A nanobody against Endonuclease III, substitution by substitution

A phenylalanine sits in a loop near the C-terminus of Endonuclease III from Secundilactobacillus oryzae, and the starting nanobody surrounds it with side chains. Beside that loop lies a largely hydrophobic helical surface. Every structure and binding effect described here is computed, and none is measured.

Target sequence: MLGVSNWLKTRNDDLDQFKRLRKADLRKELLTIKGIGNETADYILMYVLDKPTFMVDTYARRLFSMLGTEIPAKYDEFQRLVETNVTLDLDGFREFHALIVEFGKLVKRPVDFEQSFLAGQKLNL

Starting nanobody: QVQLVESGGGLVQTGGSLRLSCAASGRTSSIYAMGWFRQAPGKEREFVSSILLIAGFTFYANSVKGRFTISRDNAKNTVYLQMNSLKAEDTAVYYCAAVRSLAVSRSDPDNYDYWGQGTQVTVSS

Backbone model:
């Protein structure tokens, strides 16, 4: 992550300077860094820069599909849909991401979902 | 290690109300849901209600729907069970329980990783 290291140096490696900026502006800067895509940018925003963020990945798409949610195809549209309809703080989004990954490792097919804690649950956003 | 401590049980007349509390301590970030089971003398422990600690989804046994309400206060690591319109058949020891995985059925007590000591609820006419 040399590009991220160079980016941090632009503000003297002072995370507090970065944390004072708006999430949207930080995200735009991160996405200009070679090799940094949506998921990596959002990981940095949430876990390094303390910005509440919904991470869109295959596990998230699968979980919401099993919940019957109508999922936008584009990353940013799905992220916006969740972030505007789910009220979570920073710790909440971090725990949500961890939950989504752990659930997705074990619950892959509809039969797994109906034998899970979430059996029968639907979510309309 | 997570410890669960129930409180709020007691004696109440039919039609009355009680509020149970379950305070969690220890490594509470390792649990994804908390819930309540109950056990009457000579009967198996049965699912009553549960709540996801992140997304706030609630689940109820059919026998308590409309009468019991589960809620959470994440700042206090505490889950509440508001029991209204109590009936003689609600008499039981009520146990708080927690799970480390949502990939398992919520209704099977064998899937729960942590248990409280229980609190007696007695409903008399």
């Amino acid at each position: 992550m040399l590009g991220v290291s160079n980016w941090l140096k632009t503000r003297n490696d002072d995370l507090d300077q970065f944390k004072r900026l708006r999430k949207a502006d930080l995200r735009k800067e991160l996405l200009t860094i070679k090799g940094i895509g949506n998921e990596t940018a959002d990981y940095i925003l949430m876990y390094v820069l303390d910005k509440p963020t919904f991470m869109v990945d295959t596990y998230a798409r699968r979980l919401f599909s099993m919940l019957g949610t109508e999922i936008p195809a584009k990353y940013d549209e799905f992220q916006r849909l969740v972030e505007t309809n789910v009220t979570l703080d920073l710790d909440g989004f971090r725990e949500f991401h961890a939950l989504i990954v752990e659930f997705g490792k074990l619950v892959k097919r509809p039969v797994d979902f109906e034998q899970s804690f979430l059996a029968g649950q639907k979510l309309n956003l | 290690q997570v410890q669960l401590v129930e409180s709020g049980g007691g004696l109440v007349q039919t039609g009355g109300s009680l509020r149970l509390s379950c305070a969690a301590s220890g490594r509470t970030s390792s649990i994804y849901a908390m819930g309540w089971f109950r056990q009457a003398p000579g009967k198996e422990r049965e699912f009553v209600s549960s709540i996801l600690l992140i997304a706030g989804f609630t689940f109820y046994a059919n026998s308590v729907k409309g009468r019991f309400t589960i809620s959470r206060d994440n700042a206090k690591n505490t889950v509440y069970l508001q029991m209204n319109s109590l009936k003689a058949e609600d008499t039981a020891v009520y146990y708080c329980a927690a799970v480390r995985s949502l990939a398992v059925s919520r209704s099977d007590p064998d899937n729960y990783d942590y248990w409280g000591q229980g609190t007696q609820v007695t409903v008399s006419s």

The phenylalanine is target Phe117. Numbering runs sequentially along each chain, with no antibody scheme. Each trial makes a substitution in the parent, the best design so far.

Problem: What does p.Arg106Ile do in CDR3?

Solution: It is predicted to bind far worse. Binder Arg106 rests against target Phe117 and hydrogen bonds to the backbone of Phe117 and Ala119. With isoleucine, whose side chain cannot form such bonds, the model finds no reliable pose.

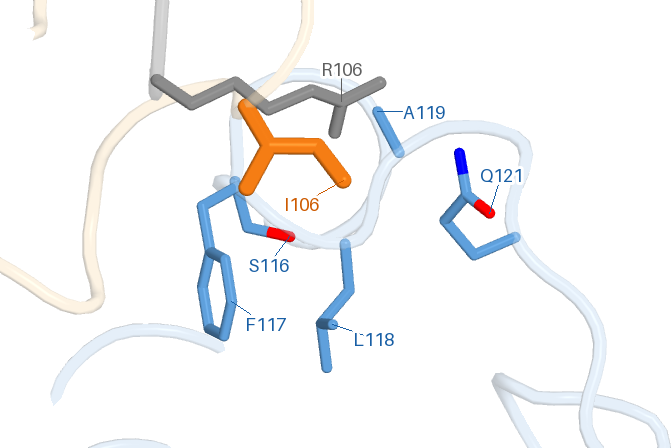
p.Arg106Ile near target Phe117 and Ala119, with the old side chain gray, the new one orange and target residues blue. Only one of the repeated predictions is pictured each time, with dashes for its possible hydrogen bonds; the text follows the consensus of the predictions, so the two can differ.

Problem: How does p.Tyr32Val fare in CDR1?

Solution: Computed binding goes up, and this variant becomes the parent. Tyrosine and valine both touch target Leu99, so the contacts do not explain the gain. A compact aliphatic group may simply fit better against this helix.

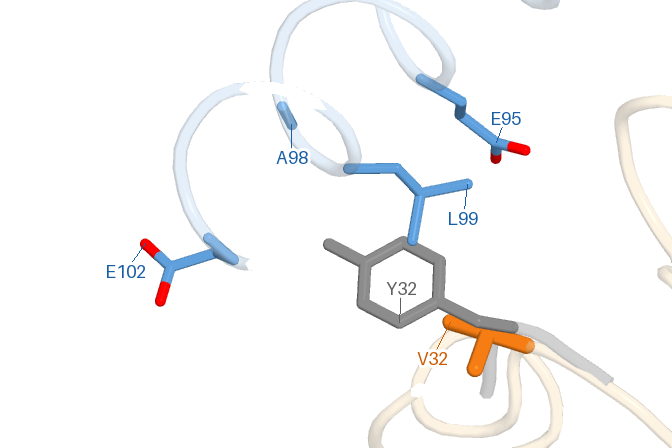
p.Tyr32Val beside target Glu95 and Leu99.

Problem: What follows from p.Ser105Pro in CDR3?

Solution: Computed binding stays about level, and the parent is kept. Binder Ser105 makes a backbone hydrogen bond with target Gln115. Proline, which has no backbone NH, loses the bond but leans on Gln115, while binder Phe57 picks up target Leu67.

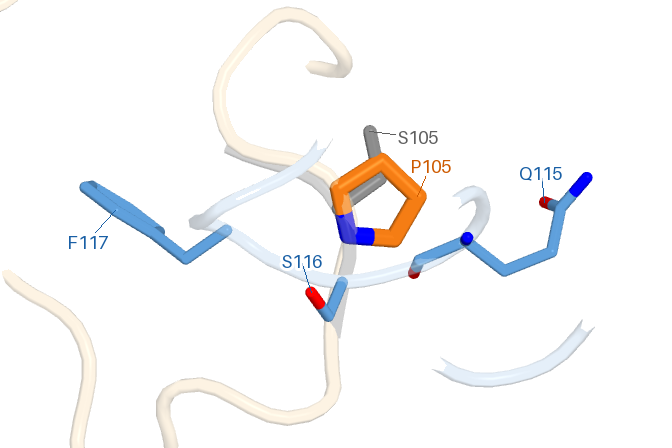
p.Ser105Pro beside target Gln115 and Ser116.

Problem: What is the effect of p.Ser50Tyr in CDR2?

Solution: The calculation strongly disfavors it. Tyrosine keeps serine's contact with target Phe117, and both it and the backbone of binder Thr58 gain hydrogen bonds to target Gln121. However, binder Leu52 and Phe59 lose touch with Phe117, suggesting that the large ring crowds its neighbors out.

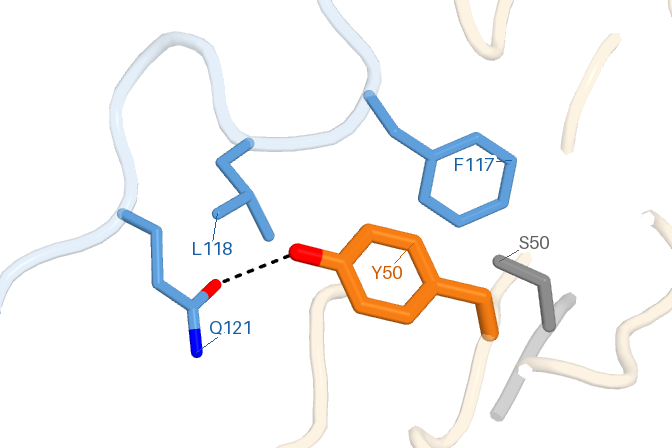
p.Ser50Tyr with target Phe117 and Gln121.

Problem: How does p.Arg106Lys compare with the parent?

Solution: It is predicted to bind worse. Lysine keeps the positive charge and the packing against target Phe117, but the hydrogen bonds to the target backbone disappear. Its amine probably cannot bridge carbonyls as arginine's broad guanidinium group can.

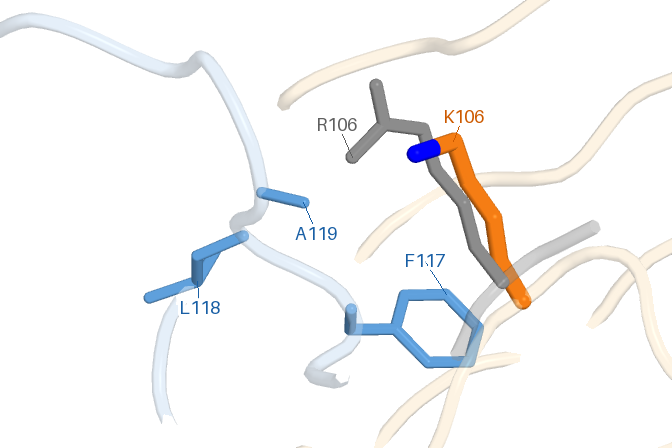
p.Arg106Lys with target Phe117 and Ala119.

Problem: And p.Arg106Ser?

Solution: Computed binding drops sharply. Serine still touches target Phe117, but its hydroxyl seems too short to reach the backbone groups that arginine bonds to.

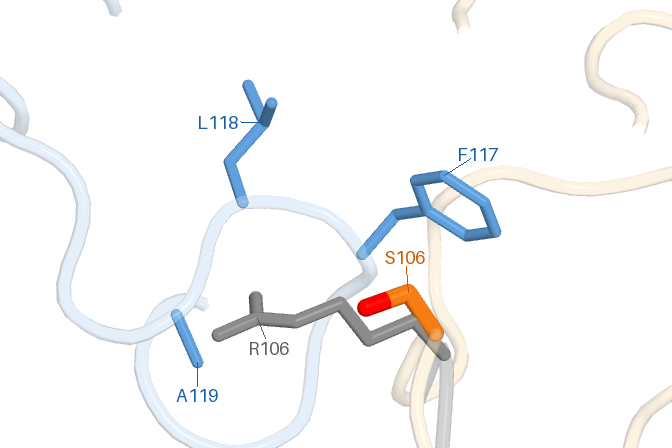
p.Arg106Ser near target Phe117, Leu118 and Ala119.

Problem: What does p.Ser105Glu do?

Solution: The model sees little difference, so the parent stands. Glutamate preserves the backbone hydrogen bond with target Gln115 and also lies against that residue. The extra contact and negative charge bring no evident benefit.

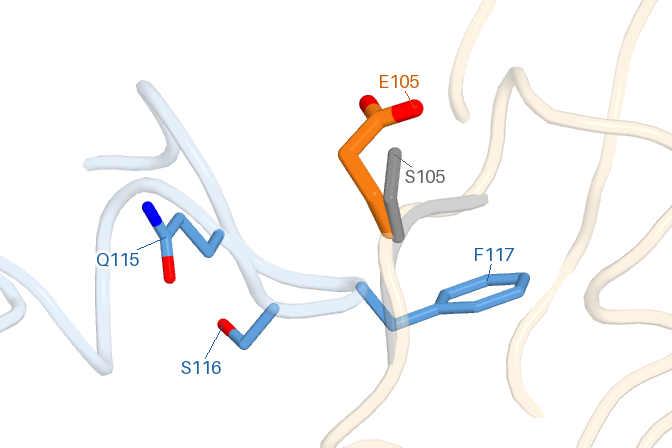
p.Ser105Glu beside target Gln115.

Problem: How does p.Phe59Asn fare in CDR2?

Solution: This variant is much less likely to bind, by the model. Binder Phe59 covers target Phe117, Leu118 and Gln121, whereas asparagine only grazes target Asp91 in an altered pose. The aromatic ring appears to help seat the nanobody on the loop.

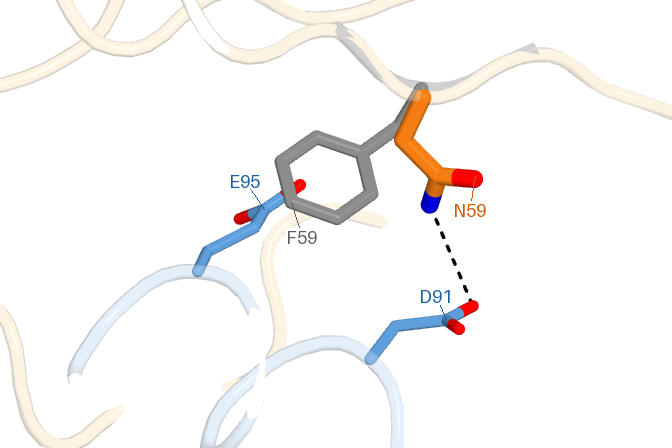
p.Phe59Asn near target Asp91 and Glu95, with the old binder overlaid on the new pose.

Problem: What happens with p.Leu52Asn, also in CDR2?

Solution: Computed binding falls steeply. Binder Leu52 sits against target Phe117, and with asparagine no convincing complex emerges. Burying a polar amide beside that ring may be costly, though there is no dependable structure to confirm it.

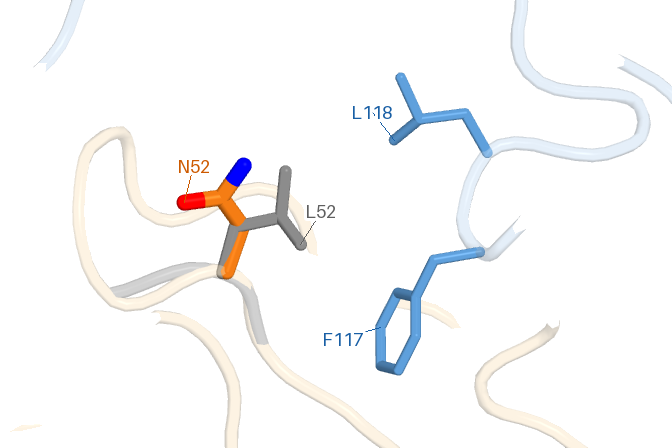
p.Leu52Asn near target Phe117 and Leu118, with the variant overlaid on the parent's pose.

Problem: What about p.Arg106Leu?

Solution: It is heavily disfavored by the calculation. Like isoleucine, leucine yields no trustworthy pose. Hydrophobic bulk apparently cannot replace arginine's long, charged reach toward the target backbone.

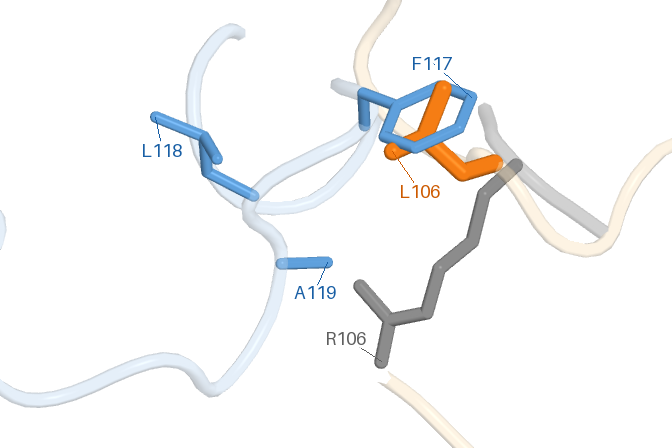
p.Arg106Leu near target Phe117 and Ala119, with the variant overlaid on the parent's pose.

Problem: What does p.Val104Tyr do in CDR3?

Solution: Predicted binding is essentially unchanged, and the parent remains. Valine and tyrosine make the same backbone hydrogen bond with target Phe117. This position seems to work through its main chain, leaving room for different side chains.

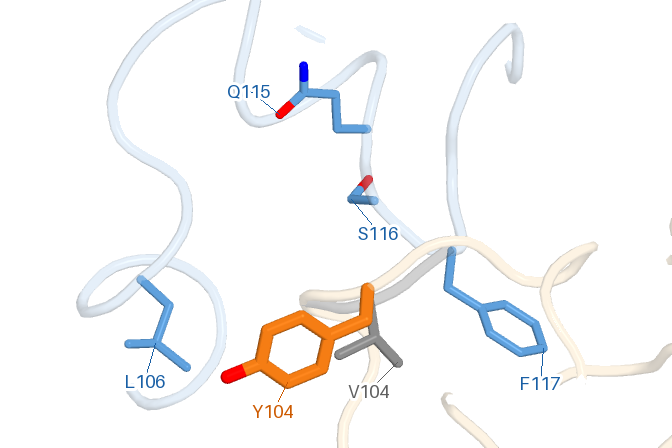
p.Val104Tyr with target Leu106, Gln115 and Phe117.

Problem: How does p.Arg106Ala turn out?

Solution: The variant is predicted to bind much worse. Alanine still touches target Phe117 but loses arginine's hydrogen bonds. Binder Phe59 also slips off Phe117, so the disturbance extends into CDR2.

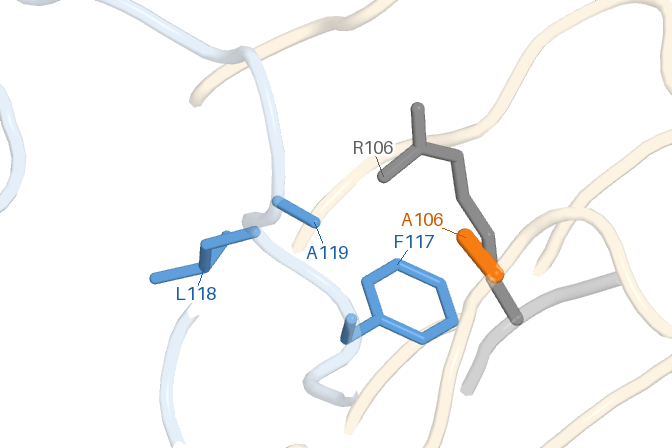
p.Arg106Ala with target Phe117 and Ala119.

Problem: And p.Arg106His?

Solution: Computed binding goes down a long way. Histidine keeps the packing and the hydrogen bond to the backbone of target Phe117, losing only the bond to Ala119. Yet it fares worse than lysine, which has neither bond. Hydrogen bonds alone therefore cannot explain the series, and length and positive charge probably matter too.

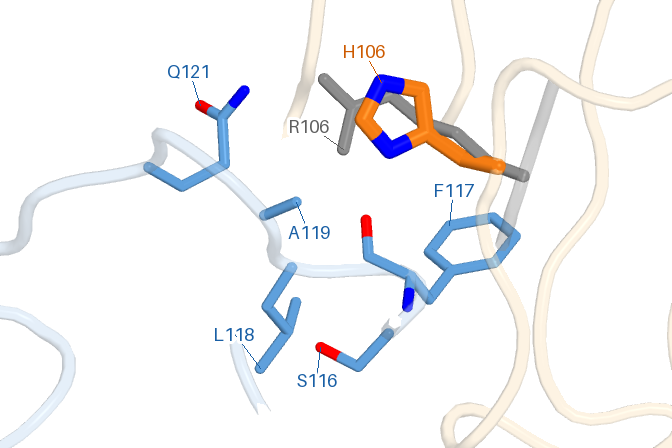
p.Arg106His with target Phe117, Leu118 and Ala119.

Problem: What is the effect of p.Leu102Tyr in CDR3?

Solution: By the model, binding becomes far less likely. Binder Leu102 nestles against target Phe103 and Phe117 and shares a backbone hydrogen bond with the latter. Tyrosine keeps that bond and Phe103, but trades packing on Phe117 for target Leu99. Binder Val32 loses target Leu99 and binder Ile54 loses target Leu88, as though the larger ring wedges the surfaces apart.

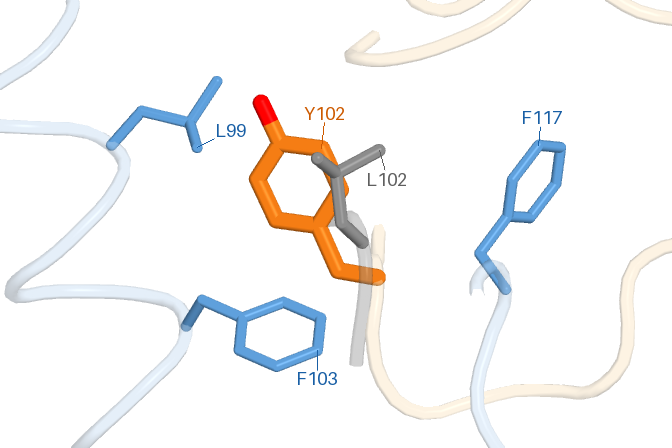
p.Leu102Tyr among target Leu99, Phe103 and Phe117.

Problem: How does p.Leu102Asn fare?

Solution: It is predicted to bind far worse, and the model cannot place the variant with confidence. Asparagine is near leucine in size, but its amide is presumably a poor partner for target Phe103 and Phe117. Taken with tyrosine, this suggests that both shape and hydrophobicity count here.

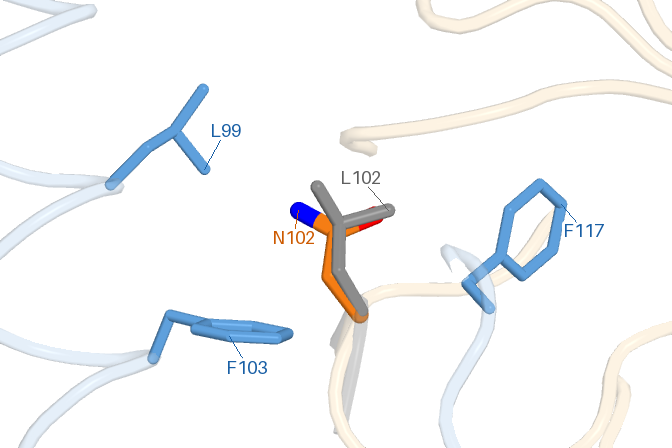
p.Leu102Asn near target Phe103 and Phe117, with the variant overlaid on the parent's pose.

Problem: What does p.Ala55Leu do in CDR2?

Solution: The calculation favors it, and it joins Val32 in the new parent. Binder Ala55 has no consistent contact with the target, while leucine reaches target Phe96. The longer side chain likely buries more of this hydrophobic helix.

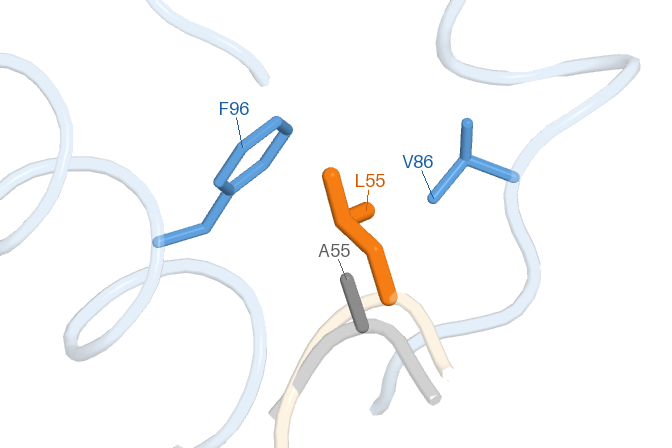
p.Ala55Leu with target Val86 and Phe96.

Problem: How does p.Ser105Pro behave in this new parent?

Solution: Again computed binding hardly moves, and serine stays. Proline exchanges the backbone hydrogen bond with target Gln115 for packing against it. That bond appears replaceable in both backgrounds.

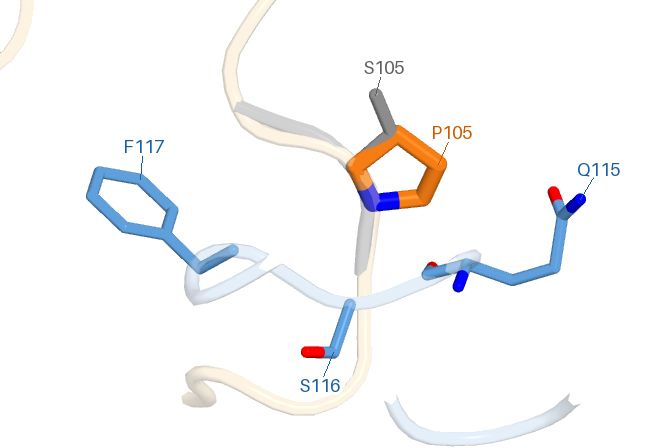
p.Ser105Pro with target Gln115, Ser116 and Phe117.

Problem: What happens with p.Leu52Thr?

Solution: It is predicted to bind better and is carried forward. In this parent, binder Leu52 touches target Phe117 and Leu118, and threonine keeps only Phe117. However, binder Phe57 now reaches target Leu118, and binder Ile54 reaches target Leu99. A smaller residue may let CDR2 settle closer, and threonine, unlike asparagine, still offers a methyl group for packing.

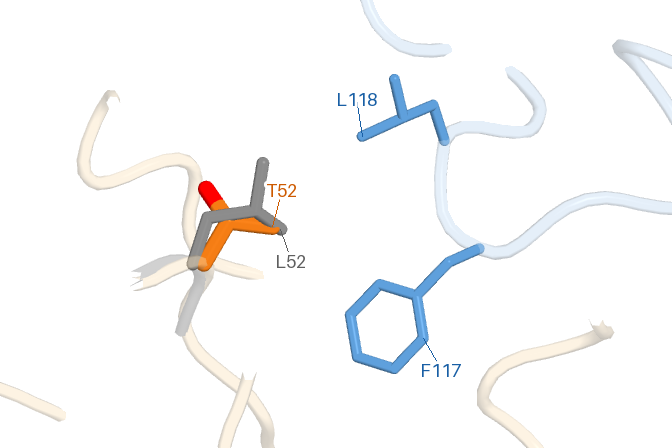
p.Leu52Thr with target Phe117 and Leu118.

The best design overall carries p.Tyr32Val + p.Leu52Thr + p.Ala55Leu. It is predicted to bind far better than the starting nanobody, with a confidently modelled interface.

Final nanobody: QVQLVESGGGLVQTGGSLRLSCAASGRTSSIVAMGWFRQAPGKEREFVSSITLILGFTFYANSVKGRFTISRDNAKNTVYLQMNSLKAEDTAVYYCAAVRSLAVSRSDPDNYDYWGQGTQVTVSS

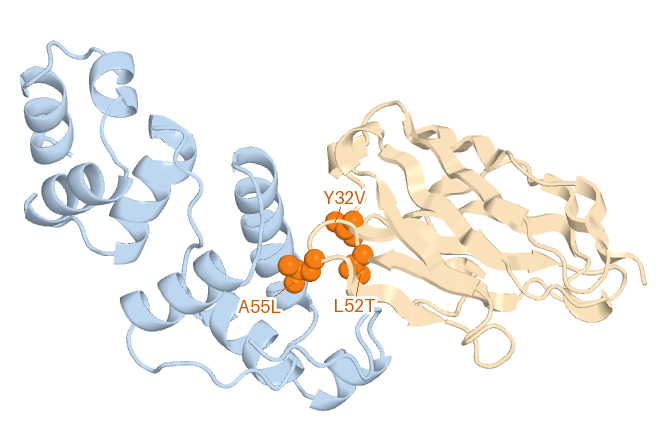
The whole final complex, with the target pale blue, the binder pale orange and side chains that differ from the start as orange spheres.

For this target, the predictions favor a snug enclosure around its Phe117, built from binder Ala33, Ser50, Thr52, Phe59, Val99, Leu102, Arg106 and Tyr112. Position 106 does best with arginine, which hydrogen bonds to the loop's backbone. Lysine comes closest but still lowers computed binding. The calculations also prefer an aromatic ring at 59, leucine at 102, a small residue at 50 and compact threonine at 52.

On the neighboring helix, they favor aliphatic side chains: binder Val32 against target Leu99, and binder Leu55 against target Phe96, alongside binder Ile54. Binder positions 104 and 105 contribute backbone hydrogen bonds and tolerate the substitutions tried, without gain. The changes to avoid, by the model, are tyrosine's bulk at 50 or 102, asparagine at 52, 59 or 102, and giving up Arg106.